Designing a minibinder for a DUF1805 protein

The target is a DUF1805 domain-containing protein from Bacillota, possibly just one domain of it. Its site is a largely hydrophobic stretch of strands, bordered by loops and a helix. All complexes here are models, and every binding outcome is a prediction drawn from them, not a measurement.

Target sequence: MVEVKSITVGQYHFAGIYINLPQYPIHFIISTHTILAQDNFSMDYFERLDRPVAVLLCRYTFGFAGILDSEIMSMNHIAKEKGVTIGMKAKDAVILCEEGKDQTI

Starting binder, a 93-residue helical design: NNEEEEELLKEIEELLDELVELLSKRFPDSELAKVIAEIVIIFAIFLENYEGQSLKKLIEVIKALVEYFKKNDDPKSPEEVIDAIYSIFEKAQ

Folding the sequences together gives this model.
């Protein structure tokens, strides 16, 4: 069972993907620049990207609204360079990753 | 526009549901999650500006994956499945 929907956070447009695996329900909120997943995933799963994509893992909870209100538990170096910190709300983190605020200009 | 985007996202939803169903027959949920993460990485590449042509290309990739897994039901490791997915993705680029 899969749901794909458009999600707006601030001024930025994301795809929400829900995959209802019976023993492993999965949520993603994604754009070209940002992947937000839950902390039941490992950063190693995202290592094949050869593009500068921020990857964020938030504290596991159910639902798109729930994960956006959840806290960031880990991130890759790209997200860190954009100013994301551990414990930040995921909704604030995905906005930072889209703004490009901490890129080298 | 929003109507075209919503129609394309609905088609993507239906195709991804079919793909996940095919893959779920091969793996327990925890192993399937690794495969799904790679599919999502591919999705992120095609979401550059939510243009209709980018979403249509994503639809073509998912269709190719569905057709591949319908024809290839031999047991494979998650890593072999991920490699096949990237091979199909690279051909589509």
């Amino acid at each position: 069972m899969v749901e794909v929907k458009s999600i707006t956070v601030g001024q930025y447009h994301f795809a929400g993907i829900y995959i209802n695996l019976p023993q492993y329900p999965i949520h993603f909120i994604i754009s070209t620049h940002t992947i937000l997943a839950q902390d039941n995933f490992s950063m190693d799963y995202f290592e094949r990207l050869d593009r500068p994509v921020a990857v964020l893992l938030c504290r596991y909870t159910f639902g798109f609204a729930g994960i956006l209100d959840s806290e960031i538990m880990s991130m890759n170096h790209i997200a860190k360079e954009k100013g994301v910190t551990i414990g930040m709300k995921a909704k604030d983190a995905v906005i930072l990753c889209e703004e490009g605020k901490d890129q080298t200009i | 526009n929003n109507e075209e985007e919503e129609e394309l996202l609905k088609e993507i939803e239906e195709l991804l549901d079919e793909l996940v169903e095919l893959l779920s027959k091969r793996f327990p949920d925890s192993e399937l999650a690794k495969v799904i993460a790679e599919i999502v990485i591919i999705f992120a590449i095609f979401l550059e500006n939510y243009e209709g042509q980018s979403l249509k290309k994503l639809i073509e990739v998912i269709k190719a994956l569905v057709e591949y897994f319908k024809k290839n039901d031999d047991p494979k490791s998650p890593e072999e499945v991920i490699d096949a997915i990237y091979s199909i993705f690279e051909k589509a680029q």

Each variant is made from, and compared with, the best design so far, called the template. Residues belong to the binder unless marked as the target's.

1. Q: L9 grazes target V4, K5 and S6, A33 rests on target Y24 and F41, and D83 forms a salt bridge with target R48. If we swap in L9A, A33V and D83E, does the predicted hold change? A: Yes, it weakens greatly. A9 only brushes target V4, V33 trades target Y24 for Y45, and E83 loses the salt bridge. Any of these could contribute.

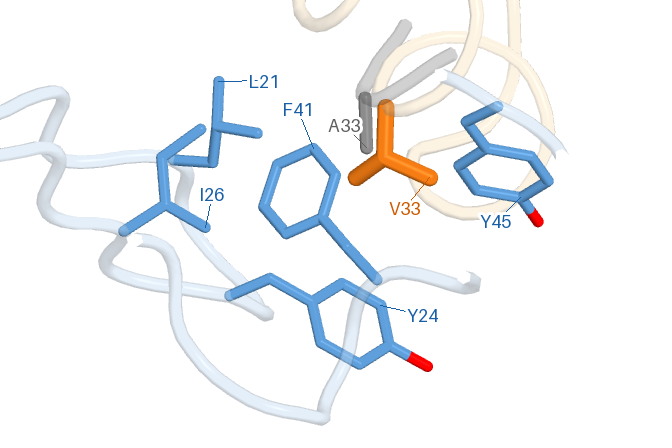
A33V beside target Y24, F41 and Y45, with the old side chain gray, the new one orange and target residues blue. These views use one predicted model apiece and draw its polar contacts as dashes; the text counts only contacts that most of the models share.

2. Q: E13, in helix 1, lies along target V2, E3 and V4 and hydrogen-bonds to that valine's backbone at V4. Is binding predicted to be better with E13Y? A: No, far worse. The model cannot place Y13 reliably, so its contacts are unknown. A bulky ring may fit poorly against this strand.

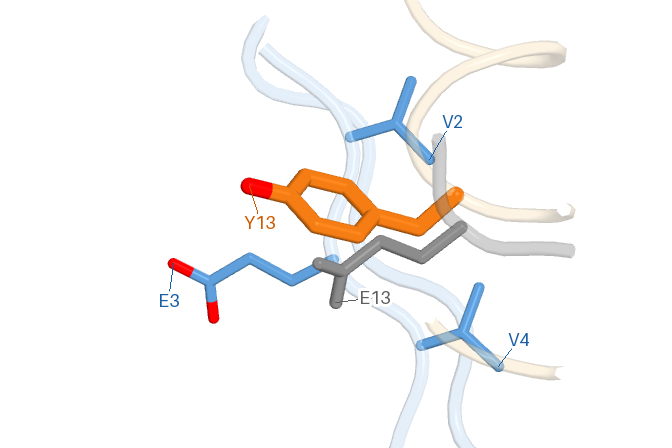
E13Y with target V2, E3 and V4.

3. Q: D29 touches target L21 and Y24 and hydrogen-bonds to the backbone of target Q23. If the template acquires D29Y, which way does predicted binding move? A: Probably nowhere. Y29 gives up the hydrogen bond but adds contact with target P22, perhaps an even trade.

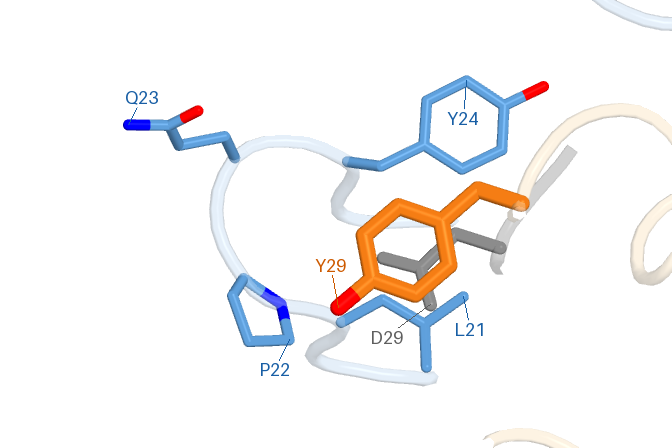
D29Y with target L21, P22, Q23 and Y24.

4. Q: E13 lines target V2 to V4, while L47 meets target I30 and S31 and bonds through its backbone to target T32. Do E13M and L47N leave predicted affinity intact? A: No, it drops sharply. M13 keeps its neighbours but loses the hydrogen bond to target V4, and N47 touches only target T32. Nearby Y50 also loses contacts. Both sites seem loosened, and neither mutation can be singled out.

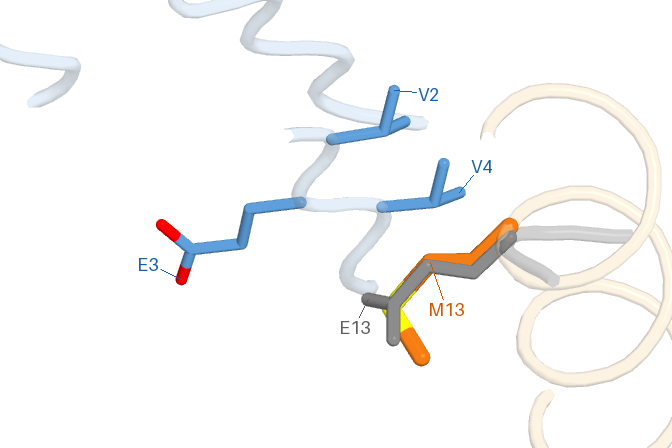
E13M with target V2, E3 and V4.

5. Q: L47 ends helix 2, against target I30 and S31. With L47Q swapped in, does the modelled binder hold on any differently? A: Not really. Q47 lies against target S31 and T32 instead. A polar residue is evidently tolerated here, which hints that E13M hurt the previous variant, although the shorter asparagine may behave differently.

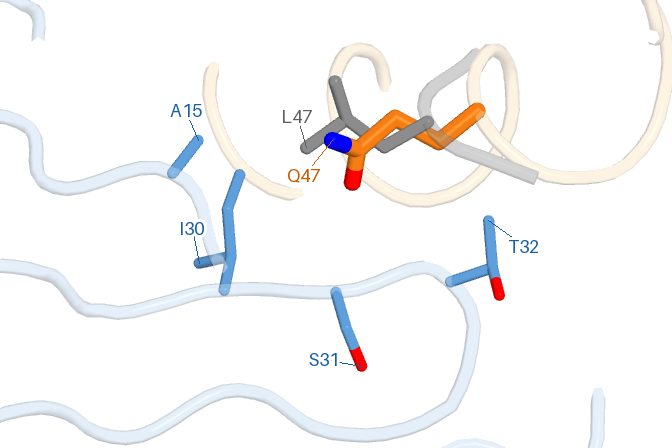
L47Q with target I30, S31 and T32.

6. Q: A33, in helix 2, sits against target Y24 and F41. Is binding expected to be better with A33M? A: Yes, better, and this becomes the template. M33 keeps both contacts and also reaches target I26 and N40. Its long, flexible side chain probably fills space among the aromatic rings that alanine leaves empty.

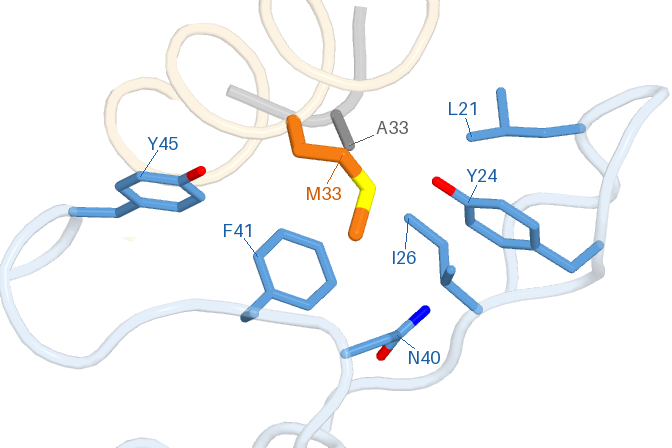
A33M with target Y24, I26, N40 and F41.

7. Q: L9, in helix 1, now leans on target S6. Should the template acquire L9H, where does predicted binding go? A: Downward, most likely. H9 hardly reaches that serine, while V20 and I36 lose contact with target V2 and I19, respectively. The stiffer, more polar ring may unsettle how the helices sit.

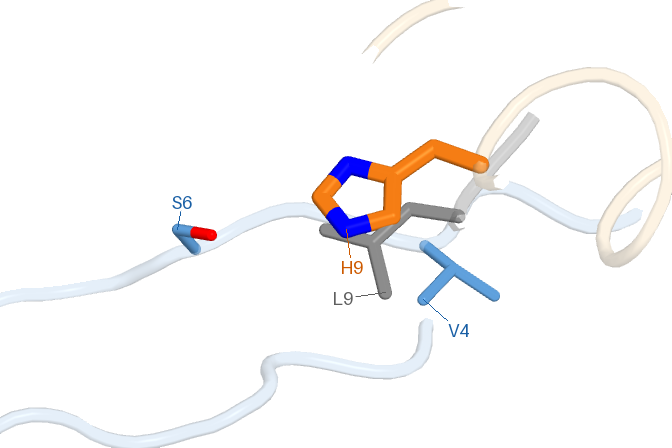
L9H with target V4 and S6.

8. Q: L32, early in helix 2, only skims target L21. Does L32P leave computed affinity intact? A: No, it falls steeply. P32 has no lasting target contact, and D29 and I36 each lose one. Proline lacks a backbone amide hydrogen, so the likely cause is distortion of the main binding helix.

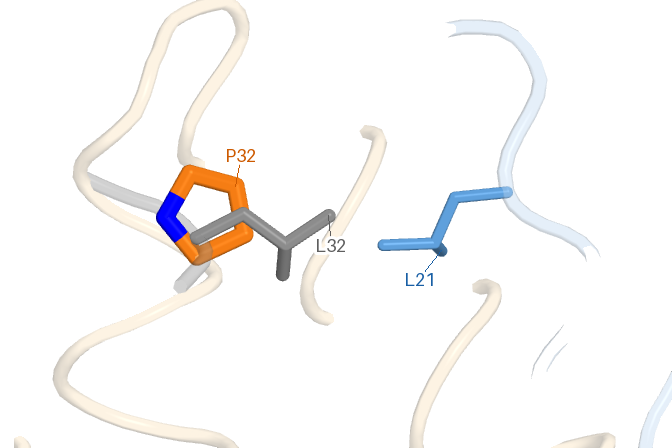
L32P with target L21.

9. Q: F43, in helix 2, contacts target V4, I17 and I30. If we swap in F43I, does the predicted hold change? A: Yes, it strengthens, giving a new template. I43 touches only target I17 and I30, so added contact is not the explanation. The smaller aliphatic side chain may simply fit these isoleucines more comfortably.

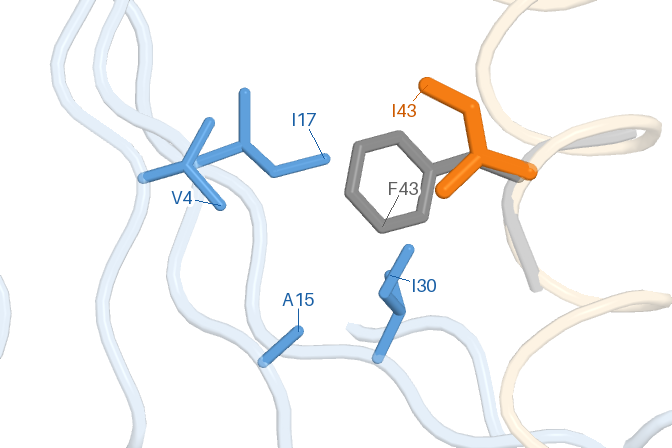
F43I with target V4, I17 and I30.

10. Q: I41 rests on target F46 and L49. Y50, in a loop, covers target H13, F14 and A15, bonding to the backbones of the last two. Is binding predicted to be better with I41N and Y50L? A: Yes, better, and both are carried forward. N41 touches target I35 and L49 and hydrogen-bonds to target R51 and the backbone of target F46. L50 loses the tyrosine's bonds and meets target S6 and F14. The amide's new polar partners offer a plausible reason, but neither mutation is tested alone.

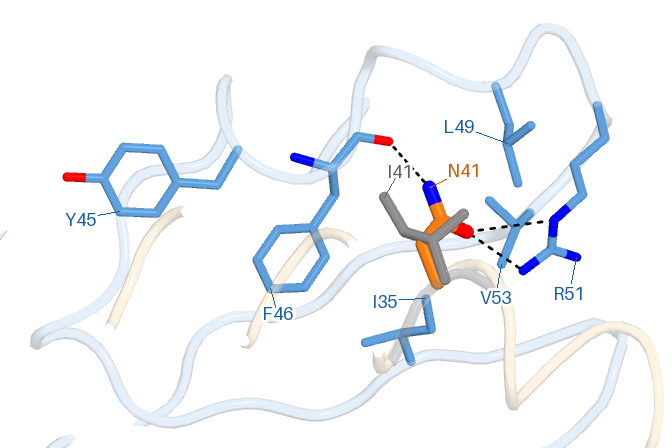
I41N with target I35, F46, L49 and R51.

11. Q: E13 still bonds to the backbone of target V4, and L16 touches target V2. If the template acquires E13W and L16M, which way does predicted binding move? A: Far downward, most likely. M16 keeps its contact, W13 bonds to the backbone of target V2 instead, and E5 and L9 lose contacts with target V4 to S6. The large ring may displace helix 1, echoing E13Y, though L16M could contribute.

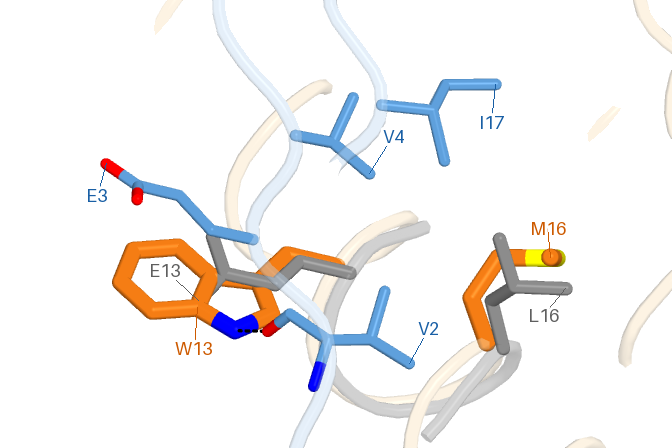
E13W and L16M with target V2, E3, V4 and I17.

12. Q: D17 hydrogen-bonds to the backbone of target V2, E38 lies against target R48, and A44 touches target I35 while its backbone bonds to target T32. Do D17N, E38F and A44S leave predicted affinity intact? A: It actually increases, and all three join the template. N17 keeps the aspartate's contacts, F38 adds target L49, and S44 adds hydrogen bonds to target R51 and the backbone of target S31. E79 also gains a salt bridge to target R48. Both the small hydroxyl and the broad ring could help, but their shares are unknown.

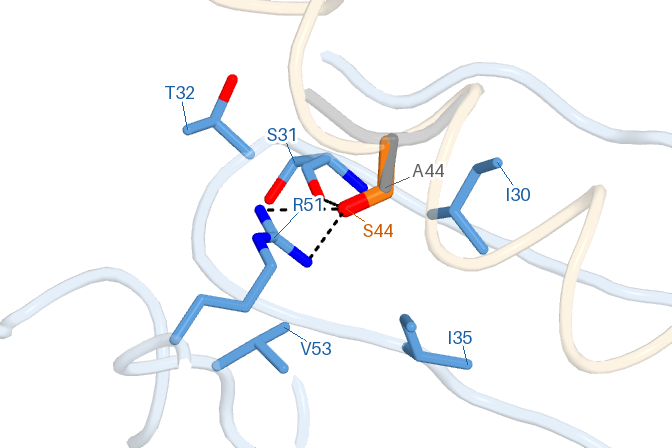
A44S with target S31, T32, I35 and R51.

13. Q: E13 touches target E3 and V4, with its usual hydrogen bond, and M33 contacts target Y24, N40 and F41. With E13K and M33L swapped in, does the modelled hold differ? A: Not really. K13 keeps both neighbours without the bond, and L33 meets target I26 and F41. Unless the effects cancel, position 13 needs neither that bond nor a negative charge. A long, charged side chain may suffice.

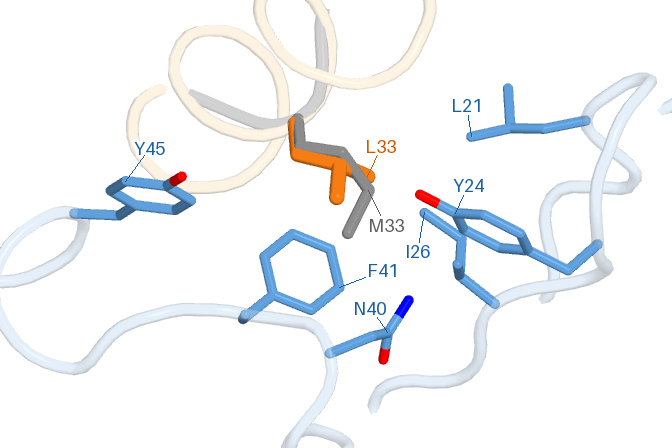
M33L with target Y24, I26, N40 and F41.

14. Q: V40, midway along helix 2, sits on target F28 and I30. Is binding expected to be better with V40I? A: No, about the same. I40 additionally reaches target I17. This hydrophobic patch apparently has room for the extra carbon but gains little from it.

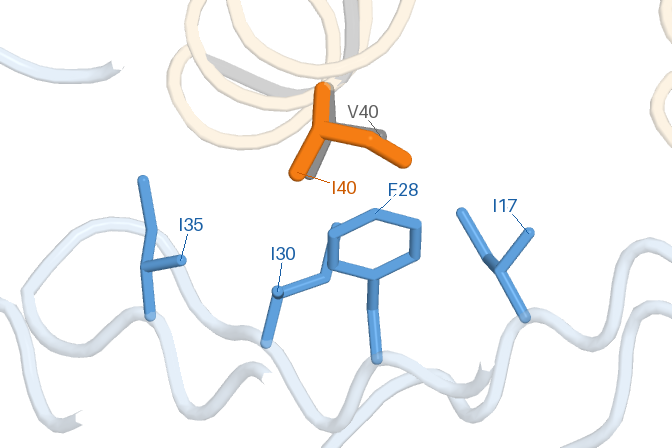
V40I with target I17, F28 and I30.

15. Q: L65, in helix 3, makes no consistent contact with the target. If the template acquires L65I, where does predicted binding go? A: It most likely stays flat. I65 also stays off the interface. The salt bridge between E79 and target R48 disappears, as in the previous two variants, suggesting that it matters little.

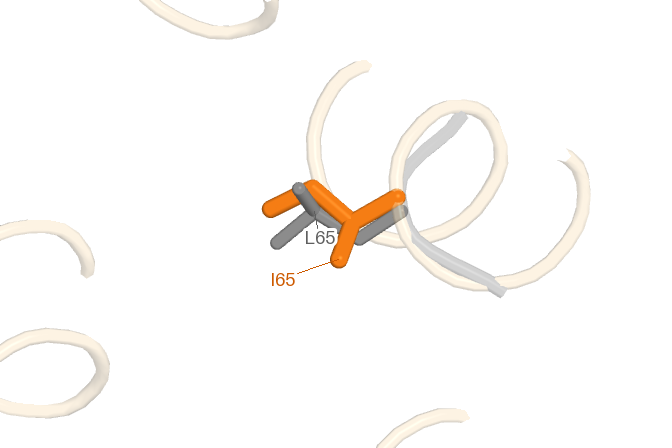
L65I, with no target residue near enough to draw.

16. Q: K34 lies against target Y45, and I36 spans target I19, L21, I26 and F28. Do K34R and I36L leave predicted affinity intact? A: Yes, roughly intact. R34 keeps its contact, while L36 retains only target I19. The contacts do not explain why this loss costs so little.

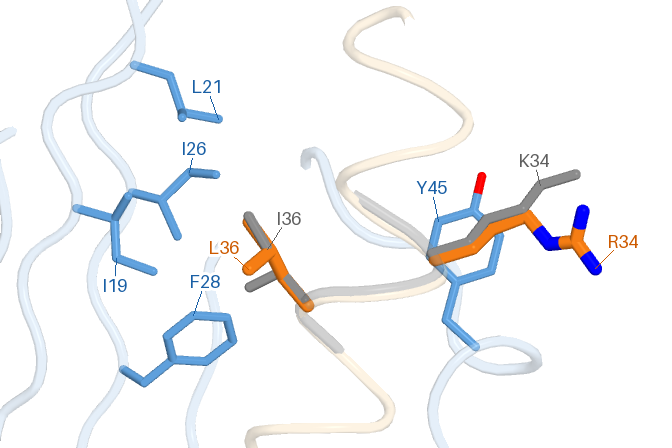
K34R and I36L with target I19, L21, I26, F28 and Y45.

The best design is variant 12, which carries D17N, A33M, E38F, I41N, F43I, A44S and Y50L. Its interface is modelled confidently, and it is predicted to bind far better than the starting binder.

Final sequence: NNEEEEELLKEIEELLNELVELLSKRFPDSELMKVIAFIVNIISIFLENLEGQSLKKLIEVIKALVEYFKKNDDPKSPEEVIDAIYSIFEKAQ

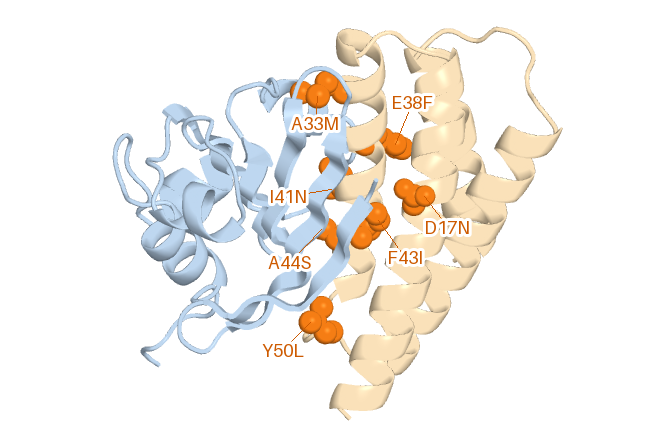
The final complex, with the target pale blue, the binder pale orange and side chains that differ from the start as orange spheres.

What does this target want from a binder? The predictions favor an unbroken helix 2 laying aliphatic side chains at 36, 40 and 43 across target I17, I19, F28 and I30. The clearest gains come from methionine at 33, beside target Y24 and F41, and isoleucine in place of phenylalanine at 43. Near target R51, they favor small hydrogen-bonding residues, N41 and S44, with F38 over target R48 and L49, though each of these succeeds only alongside other mutations.

Along the target's first strand, the models favor leucine at 9, a long charged residue at 13 and a backbone-bonding residue at 17. Positions 29 and 47 tolerate some variety. Avoid proline at 32, histidine at 9 and tyrosine at 13, and treat tryptophan or methionine at 13 with suspicion.